# Side-chain substitutions in a minibinder against a DUF1569 protein

## The starting design

The starting design is an 87-residue minibinder with three helices, modelled against a DUF1569 domain-containing protein from Planctomycetota. All structures and binding effects described here come from computation, and none from measurement.

Target sequence: MDRRDLLFRNLDDAVADCKMLSESGYVRNGNWSLGQICLHMRLTIDANMDGYPLWMSVGLPLRPVLRKFLLPRLLRGDSPTGLKTAGIFVPPADANDLTEIEAFAKCVDRFHSHSGRLYPHPGFGRLPKDEFEQFHAAHTSHHLSFLAPRTEDDSSN

Starting binder sequence: QSTPAEDLVYDALAAFAKAANKRGKKLLKKYKKQGKEVEDELAIVIALAGFANHVLDQSGEEEEEEDEEDIALEEEILRRFLRRLAQ

Computed backbone of the complex, before any changes:
Amino acid sequence: MDRRDLLFRNLDDAVADCKMLSESGYVRNGNWSLGQICLHMRLTIDANMDGYPLWMSVGLPLRPVLRKFLLPRLLRGDSPTGLKTAGIFVPPADANDLTEIEAFAKCVDRFHSHSGRLYPHPGFGRLPKDEFEQFHAAHTSHHLSFLAPRTEDDSSN
Amino acid sequence: QSTPAEDLVYDALAAFAKAANKRGKKLLKKYKKQGKEVEDELAIVIALAGFANHVLDQSGEEEEEEDEEDIALEEEILRRFLRRLAQ
């Protein structure tokens, strides 16, 4: 499986990568299309601004441990594979690439202009906004790493 | 480069997520056949699995996609469970 070695430092670079993949076309090395990835990212970033389901508070006692020992690993782009996401964040298979790229870009603009407090992450608790952006950028990097831009190959001549 | 403590926490949570996901699939099948007998256990497992999956947020890009009907059913089960706890 060919995965790109990605670690975005900010969400603008993540949006730029989505636009590049749309323009060049892409090869899927994972289960999700570009539109599904963009929708997934929008749902997770929206939750950071708008709130998480109450049942995710089940992990509240673990927050200090996960913030100290798991979060740094995820920020470095060292995330596990082969697990699922929570059901409310699963993107439908028919998500449209162009529609969801535009929605993701608007979501990033909303995140950058968000003036209120961000909701505590269910696993990591309250983080500064710049650390949340790094987290979301790393999360986007993970999912986009399964897409490879389509390029012409001179070896075909 | 991860530390031993980072490895332990990561490995433990990932192993927990995999076990909870597997148990949740079995309980959902049982719930569809027998209903209320397993509803509370299923709700707890769904909540714990959903939490661990979200924190790790590593979609099984290579795992089977979830059925949209099953996602909706799990959400309803969680809503009912939370309502009972609030009483």

Binder helix 1 lies along the target's Phe69, Leu70 and Arg73, forming salt bridges with Arg73 and Arg76. Helix 2 covers a hydrophobic surface that includes target Met56, Val58, Phe89 and Pro122. The acidic loop that follows passes target Asn31, Lys84, His139 and His142, and helix 3 rests on target Trp55.

Substitutions always refer to the binder. Each mutant is compared with its parent, the best design up to that point.

## Helices 2 and 3 and the connecting loop

The mutant p.Gly50Met + p.Leu78Tyr is predicted to bind much more weakly than the starting design. Binder Gly50, in helix 2, only grazes target Trp55, Met56 and Ala86. Methionine here packs against Trp55, as does the tyrosine replacing leucine in helix 3, but binder Ala47 loses that tryptophan and His54 loses target Pro122. The added bulk may push helix 2 out of place.

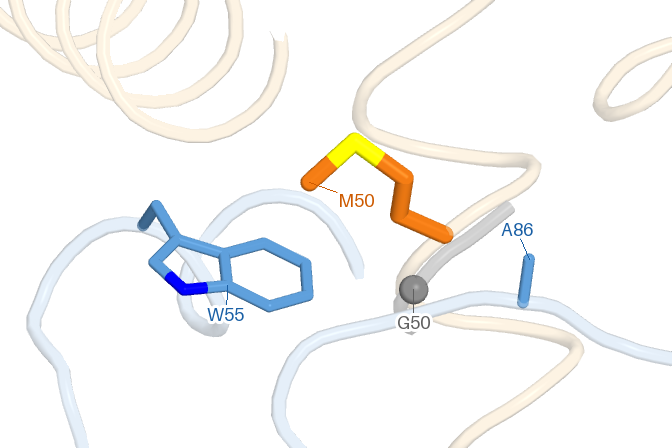
The p.Gly50Met site beside target Trp55 and Ala86, with the old residue in gray, the new one in orange and the target in blue. Here and below, any dashes link polar atoms that lie close in one sampled model; only those that persist from model to model count as bonds in the text.

Next, p.His54Arg + p.Glu63Gln + p.Glu65Asp ranks far worse. In helix 2, arginine retains histidine's packing on target Met56 and Phe89 but loses Pro122, and its charge probably suits these nonpolar neighbours poorly. In the loop, binder residue 63 exchanges target Asn31, Gly82 and Leu83 for Val90, while Asp65 finds no lasting partner.

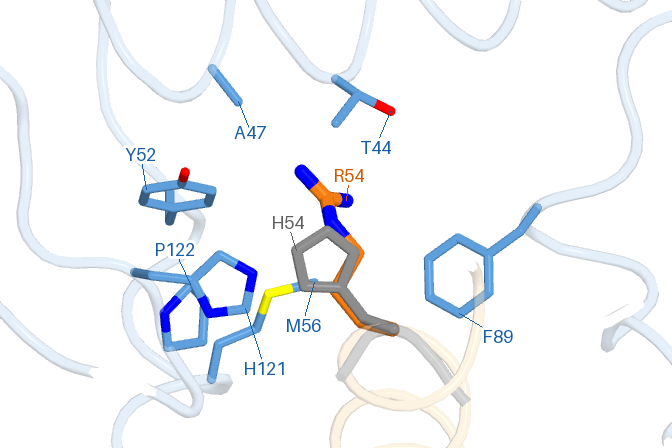
The p.His54Arg substitution among target Tyr52, Met56, Phe89 and Pro122.

## Helix 1 and the loop

With p.Tyr10Asp + p.Leu78Val, the design is expected to be a much weaker binder. In the parent, binder Tyr10 packs against target Leu70, Arg73 and Pro80, and Leu78 against target Trp55. The mutant cannot be placed reliably, so its contacts are unknown. Both substitutions remove nonpolar surface, which a charge complementary to Arg73 may be unable to replace.

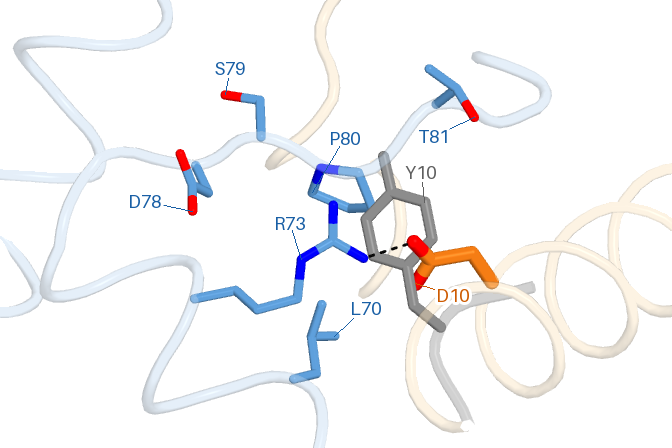
The p.Tyr10Asp substitution near target Leu70, Arg73 and Pro80.

The combination p.Leu13Asn + p.Leu56Ala + p.Glu61Asp is predicted to be very harmful. Binder Leu13 lightly brushes target Leu66 and Leu70, Leu56 packs against target Leu70 and Leu83, and Glu61 meets target Asn31 and Phe146. The mutant has no dependable bound arrangement. Stripping two leucines from a hydrophobic face is a plausible cause, although the substitutions cannot be separated.

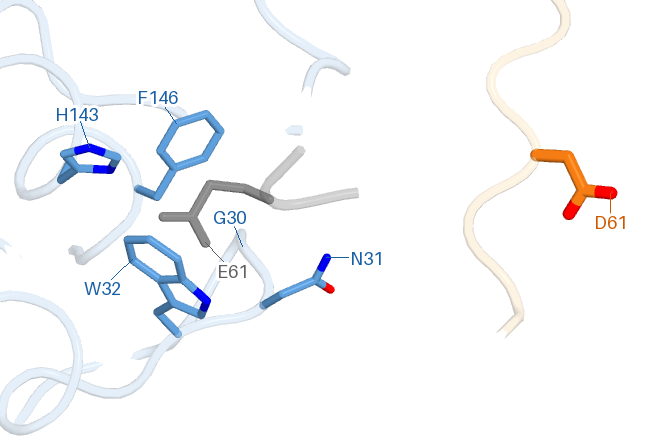
The p.Glu61Asp mutant laid onto the parent's pose, near target Asn31, Trp32 and Phe146.

For p.Tyr10Phe + p.Gly60Tyr, the ranking is essentially unchanged, and the parent stays. Phenylalanine preserves the packing of binder residue 10 and adds target Leu83. In the loop, where glycine made little contact, tyrosine reaches target Trp32, Leu83, Lys84 and His143 and forms a backbone hydrogen bond to His142. Binder Glu62 and Glu63 meanwhile lose contacts with target Met1 and Asn31, possibly offsetting the gain.

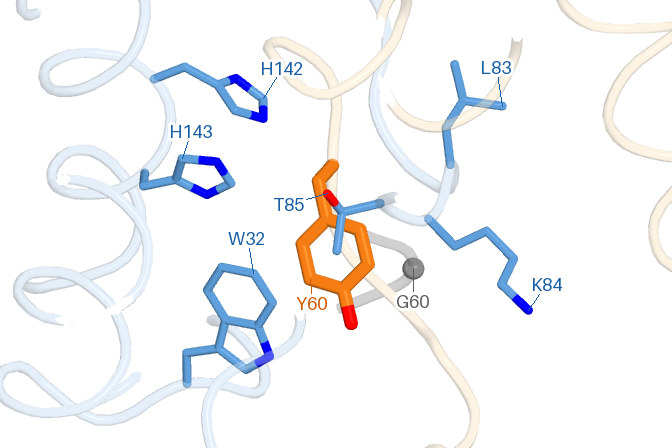
The p.Gly60Tyr substitution near target Trp32, Lys84 and His143, with the parent laid onto the mutant's pose.

## Around target Lys84

The pair p.Asn21Glu + p.Glu65Asp is predicted to bind worse. Glutamate in helix 1 keeps asparagine's packing on target Lys84 and adds a salt bridge, while binder residue 65 loses its faint contact with target Asn31. The contacts do not explain the decline, but an extra ion pair is evidently no guarantee of improvement.

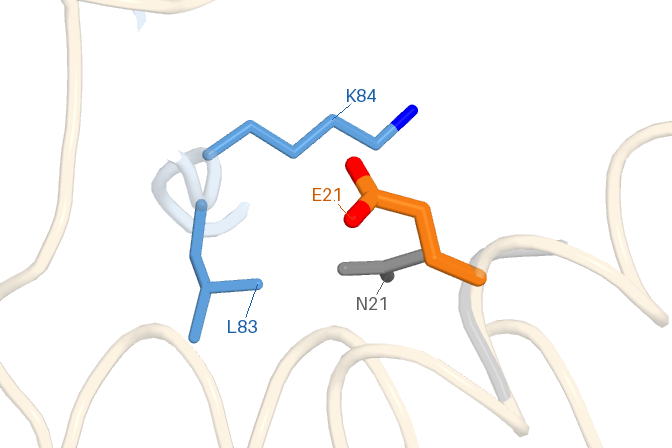
The p.Asn21Glu substitution beside target Leu83 and Lys84.

The mutant p.Asn53Glu + p.Glu63His + p.Glu66Gln also ranks worse. Binder residue 53, in helix 2, keeps target Lys84 but loses Thr85, and His63 gains a hydrogen bond to the target's Leu83 backbone. Neutral Gln66 trades the Lys84 salt bridge for a hydrogen bond to the Thr85 backbone. Binder Lys25 now lies close to target Lys84, so poorer charge balance may contribute.

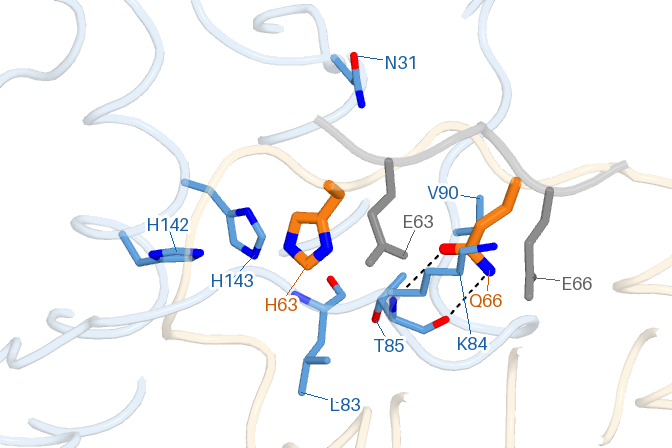
The p.Glu63His and p.Glu66Gln substitutions near target Asn31, Lys84 and Thr85, with the parent laid onto the mutant's pose.

## The end of helix 2, the loop and helix 3

Together, p.Tyr10Trp + p.His54Phe + p.Gln58Glu are predicted to be harmless, with no gain to carry forward. Tryptophan keeps the same target partners as tyrosine. Binder Phe54 retains histidine's contacts and adds target Tyr52 and His121, while Glu58 loses glutamine's hydrogen bond to target His142. Broader aromatic packing and a looser loop may cancel out.

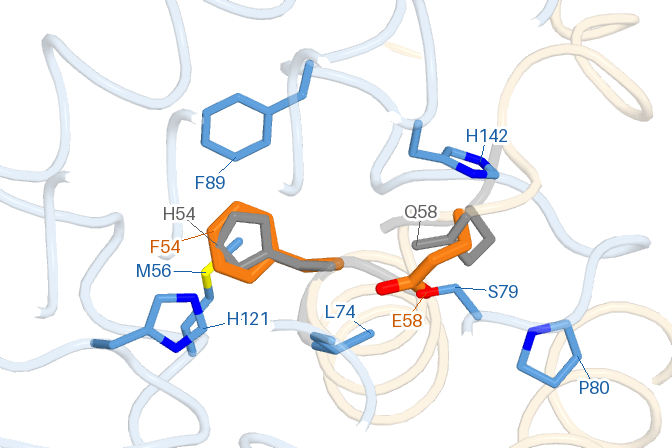
The p.Gln58Glu and p.His54Phe substitutions with target Met56, Phe89, His121 and His142.

A much weaker binder is expected from p.Asn53Asp + p.Glu65Lys. Binder Asn53 packs on target Lys84 and Thr85, whereas aspartate hardly reaches them despite its favorable charge. Lys65 makes no stable contact, and binder Asn21 and Ile71 lose target Lys84 and Val90. This stretch of the target may prefer a neutral amide at 53, though the charge reversal at 65 could also matter.

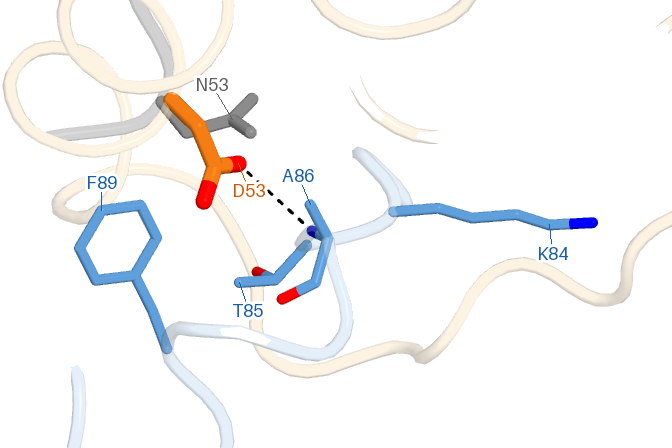
The p.Asn53Asp substitution beside target Lys84, Thr85 and Ala86.

The mutant p.Gln58Ala + p.Glu61Tyr + p.Leu82Val ranks level with the parent and is not kept. Binder Ala58 gives up target His142 and packs on His139. Tyr61 packs on target Asn31, without glutamate's backbone hydrogen bond or Phe146 contact. Val82, in helix 3, adds target Leu54 to Trp55. The hydrogen bond from binder Gln58 thus seems replaceable.

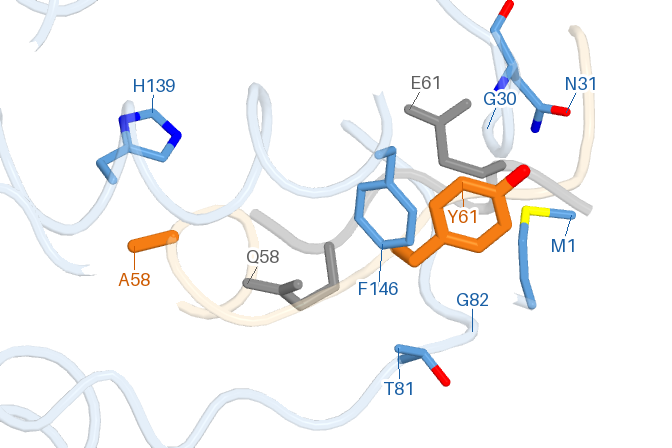
The p.Glu61Tyr and p.Gln58Ala substitutions near target Asn31, His139 and Phe146, with the parent laid onto the mutant's pose.

With p.Gln58Gly + p.Leu82Met, the design is predicted to bind more tightly, and it becomes the parent. Binder residue 58 exchanges its contact with target His142 for backbone-to-backbone hydrogen bonds with Gly82 and Leu83. Glycine allows conformations that other residues resist, which may let the two loops pair. Binder Met82 spans target Leu54 and Trp55, as valine did, and Tyr10 gains a hydrogen bond to the target's Asp78 backbone. Neither substitution is tested alone.

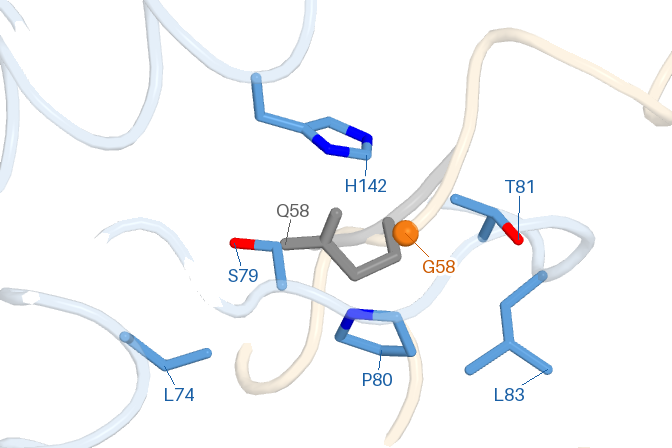
The p.Gln58Gly substitution near target Pro80, Thr81, Leu83 and His142.

## The aromatic positions and their loop partners

Against this parent, p.Phe51Leu + p.Glu63Leu is predicted to bind more weakly. Binder Phe51, in helix 2, touches target Val58, Gly59, Leu66, Pro122 and Gly123. Leucine keeps only Val58 and Pro122, suggesting that it underfills the site. Binder Leu63 gains a backbone hydrogen bond to target Asn31, but Gly58 loses its bond to target Leu83, and Ser59 leaves target Trp32 and Thr85.

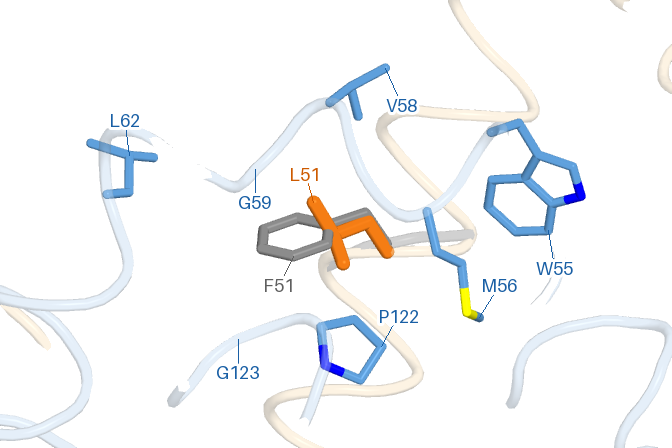
The p.Phe51Leu substitution among target Val58, Gly59, Pro122 and Gly123.

The pair p.Tyr10Phe + p.His54Phe ranks about the same, leaving the parent in place. Binder Phe10 lacks the hydrogen bond to target Asp78 but adds packing on Ser79. Phe54 extends to target Tyr52, Ala86 and His121, while binder Ser59 rearranges and Ile71 loses target Val90. Again, a wider footprint at 54 brings no net predicted benefit.

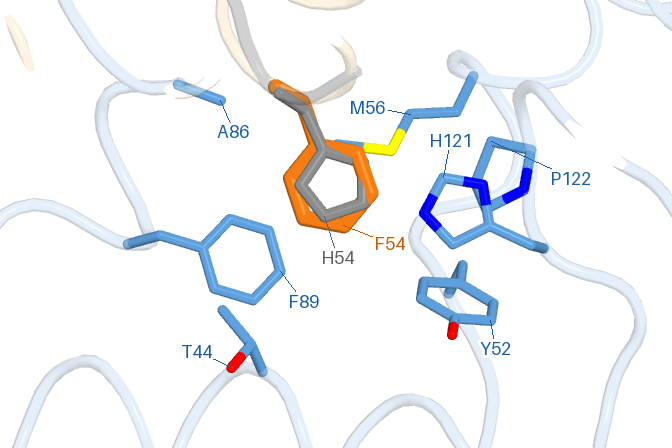
The p.His54Phe substitution among target Tyr52, Met56, Ala86, Phe89 and His121.

For p.Phe51Arg + p.Glu66Asp, binding is predicted to be far worse. No trustworthy complex emerges. In the parent, binder Phe51 fills a nonpolar site and Glu66 contacts target Lys84 and Val90. Aspartate preserves the charge at 66, so burying arginine in place of phenylalanine is the likelier problem.

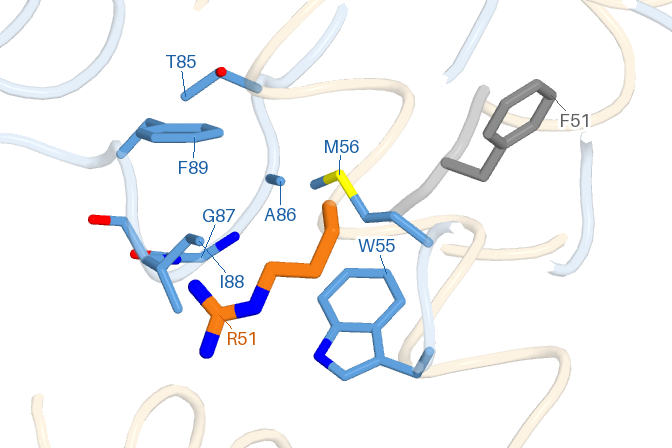
The p.Phe51Arg mutant laid onto the parent's pose, with target Trp55, Met56 and Phe89.

The mutant p.Tyr10Phe + p.Glu61Asp + p.Glu66Asp is expected to be a stronger binder and takes over as parent. Binder Phe10 again trades the Asp78 hydrogen bond for packing on target Ser79. Asp61 keeps target Thr81 and Phe146, and hydrogen-bonds to the Gly82 backbone instead of Asn31. Asp66 retains the salt bridge to target Lys84 but loses packing there and on Val90.

Shorter acids may hold the loop more precisely, although no substitution is isolated. Both aspartates appeared earlier in mutants that ranked far worse, which points suspicion at their companions there.

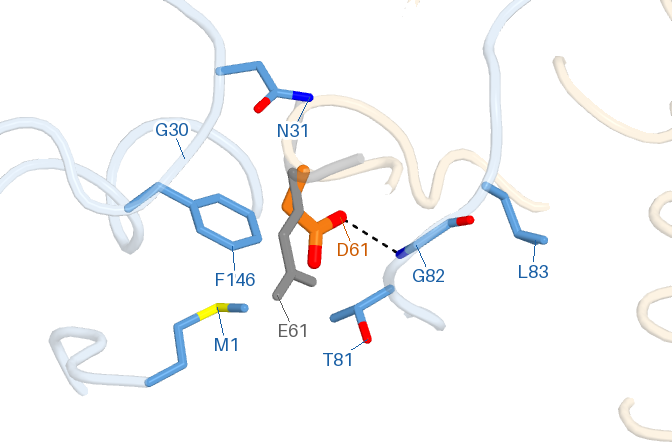
The p.Glu61Asp substitution near target Asn31, Thr81, Gly82 and Phe146.

## The edge of helix 1 and the end of helix 2

The combination p.Glu6Gly + p.His54Phe + p.Glu62Leu is predicted to be harmful. Glycine removes binder Glu6's packing on target Phe69 and its salt bridge to Arg76, and may destabilize helix 1. Leu62 loses a backbone hydrogen bond to target Asn31. Phe54 again adds target Tyr52 and His121. Since it was tolerated twice before, the lost glutamates are the more probable cause.

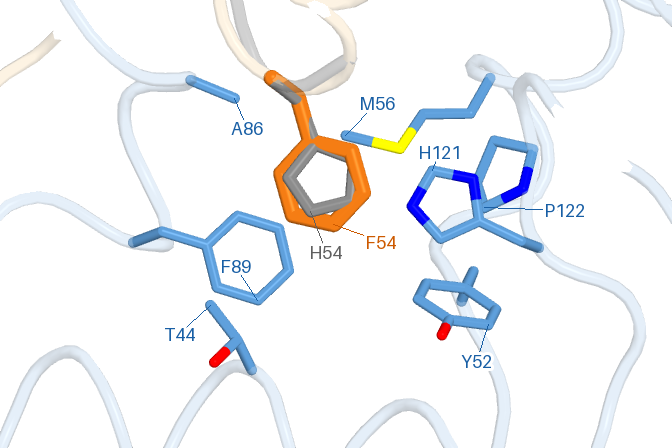
The p.His54Phe substitution with target Tyr52, Met56, Phe89 and Pro122.

The mutant p.Asn53Val + p.Leu78Met ranks much worse, and its position on the target is uncertain. Valine removes the binder amide lying against target Lys84 and Thr85, and its branched side chain suits helices poorly. Methionine alters the packing partner of target Trp55. Either could be responsible.

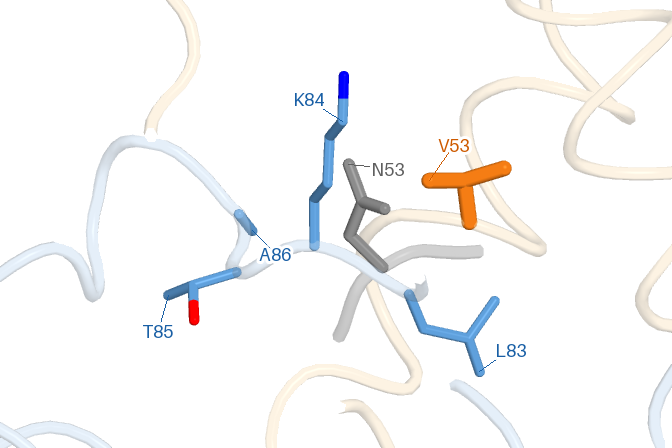
The p.Asn53Val substitution beside target Lys84 and Thr85.

With p.His54Leu + p.Asp57Leu, the design is predicted to bind far more weakly. Binder Leu54 keeps histidine's target partners. Leu57, at the start of the loop, loses aspartate's hydrogen bond to target His139, while gaining packing on Leu74, Ser79 and Phe135 and a backbone bond to His142. Binder Gly58 loses its pairing with target Gly82 and Leu83. New bonds form farther along, but the aspartate may be what positions this loop.

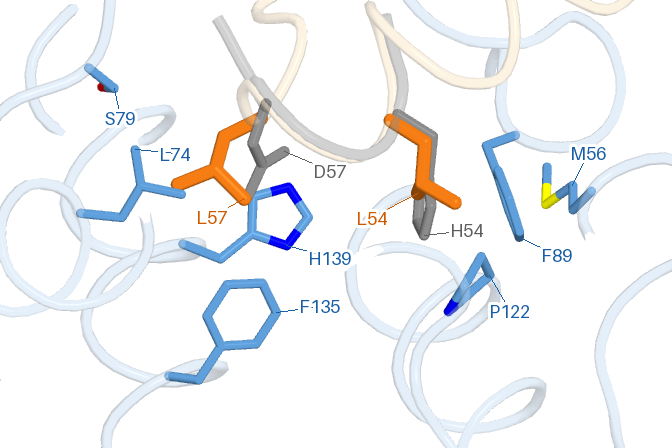
The p.Asp57Leu and p.His54Leu substitutions with target Met56, Phe89, Phe135 and His139.

## The final design and the target's preferences

The best design carries p.Tyr10Phe + p.Gln58Gly + p.Glu61Asp + p.Glu66Asp + p.Leu82Met. It ranks far better than the starting design, and its interface is predicted with confidence.

Final binder sequence: QSTPAEDLVFDALAAFAKAANKRGKKLLKKYKKQGKEVEDELAIVIALAGFANHVLDGSGDEEEEDDEEDIALEEEILRRFMRRLAQ

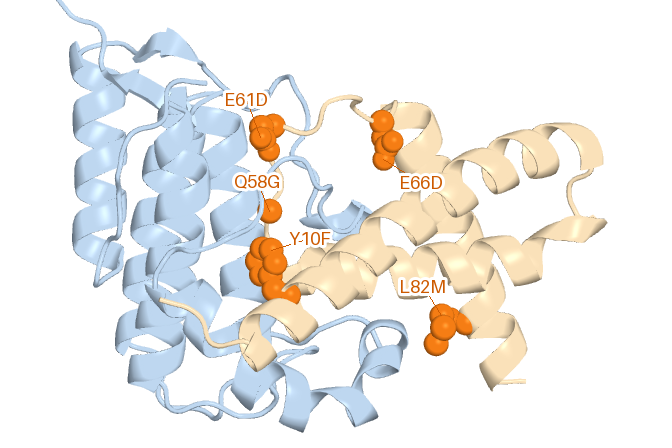
The final complex, with the target in pale blue, the binder in pale orange and side chains that differ from the start as orange spheres.

Because substitutions come in groups, preferences at single positions remain inferences. On the binder's helices, the predictions favor an aromatic ring at 10 against target Leu70, Arg73 and Pro80, and phenylalanine at 51 between target Val58 and Pro122. Histidine or phenylalanine serves at 54. Leu56 is best kept against target Leu70 and Leu83, while Gly50, Leu78 and Met82 accommodate target Trp55.

Among the binder's polar and loop positions, the predictions favor Glu6 facing target Arg76, Asn53 beside target Lys84 and Thr85, and Asp57 bonded to target His139. Gly58 permits backbone pairing with target Gly82 and Leu83, and short acids at 61 and 66 meet the target's Gly82 backbone and Lys84.

They disfavor charge at binder positions 10, 51 and 54, smaller side chains on the hydrophobic face at 51 and 56, crowding near target Trp55, and trading the loop's polar anchors for nonpolar packing.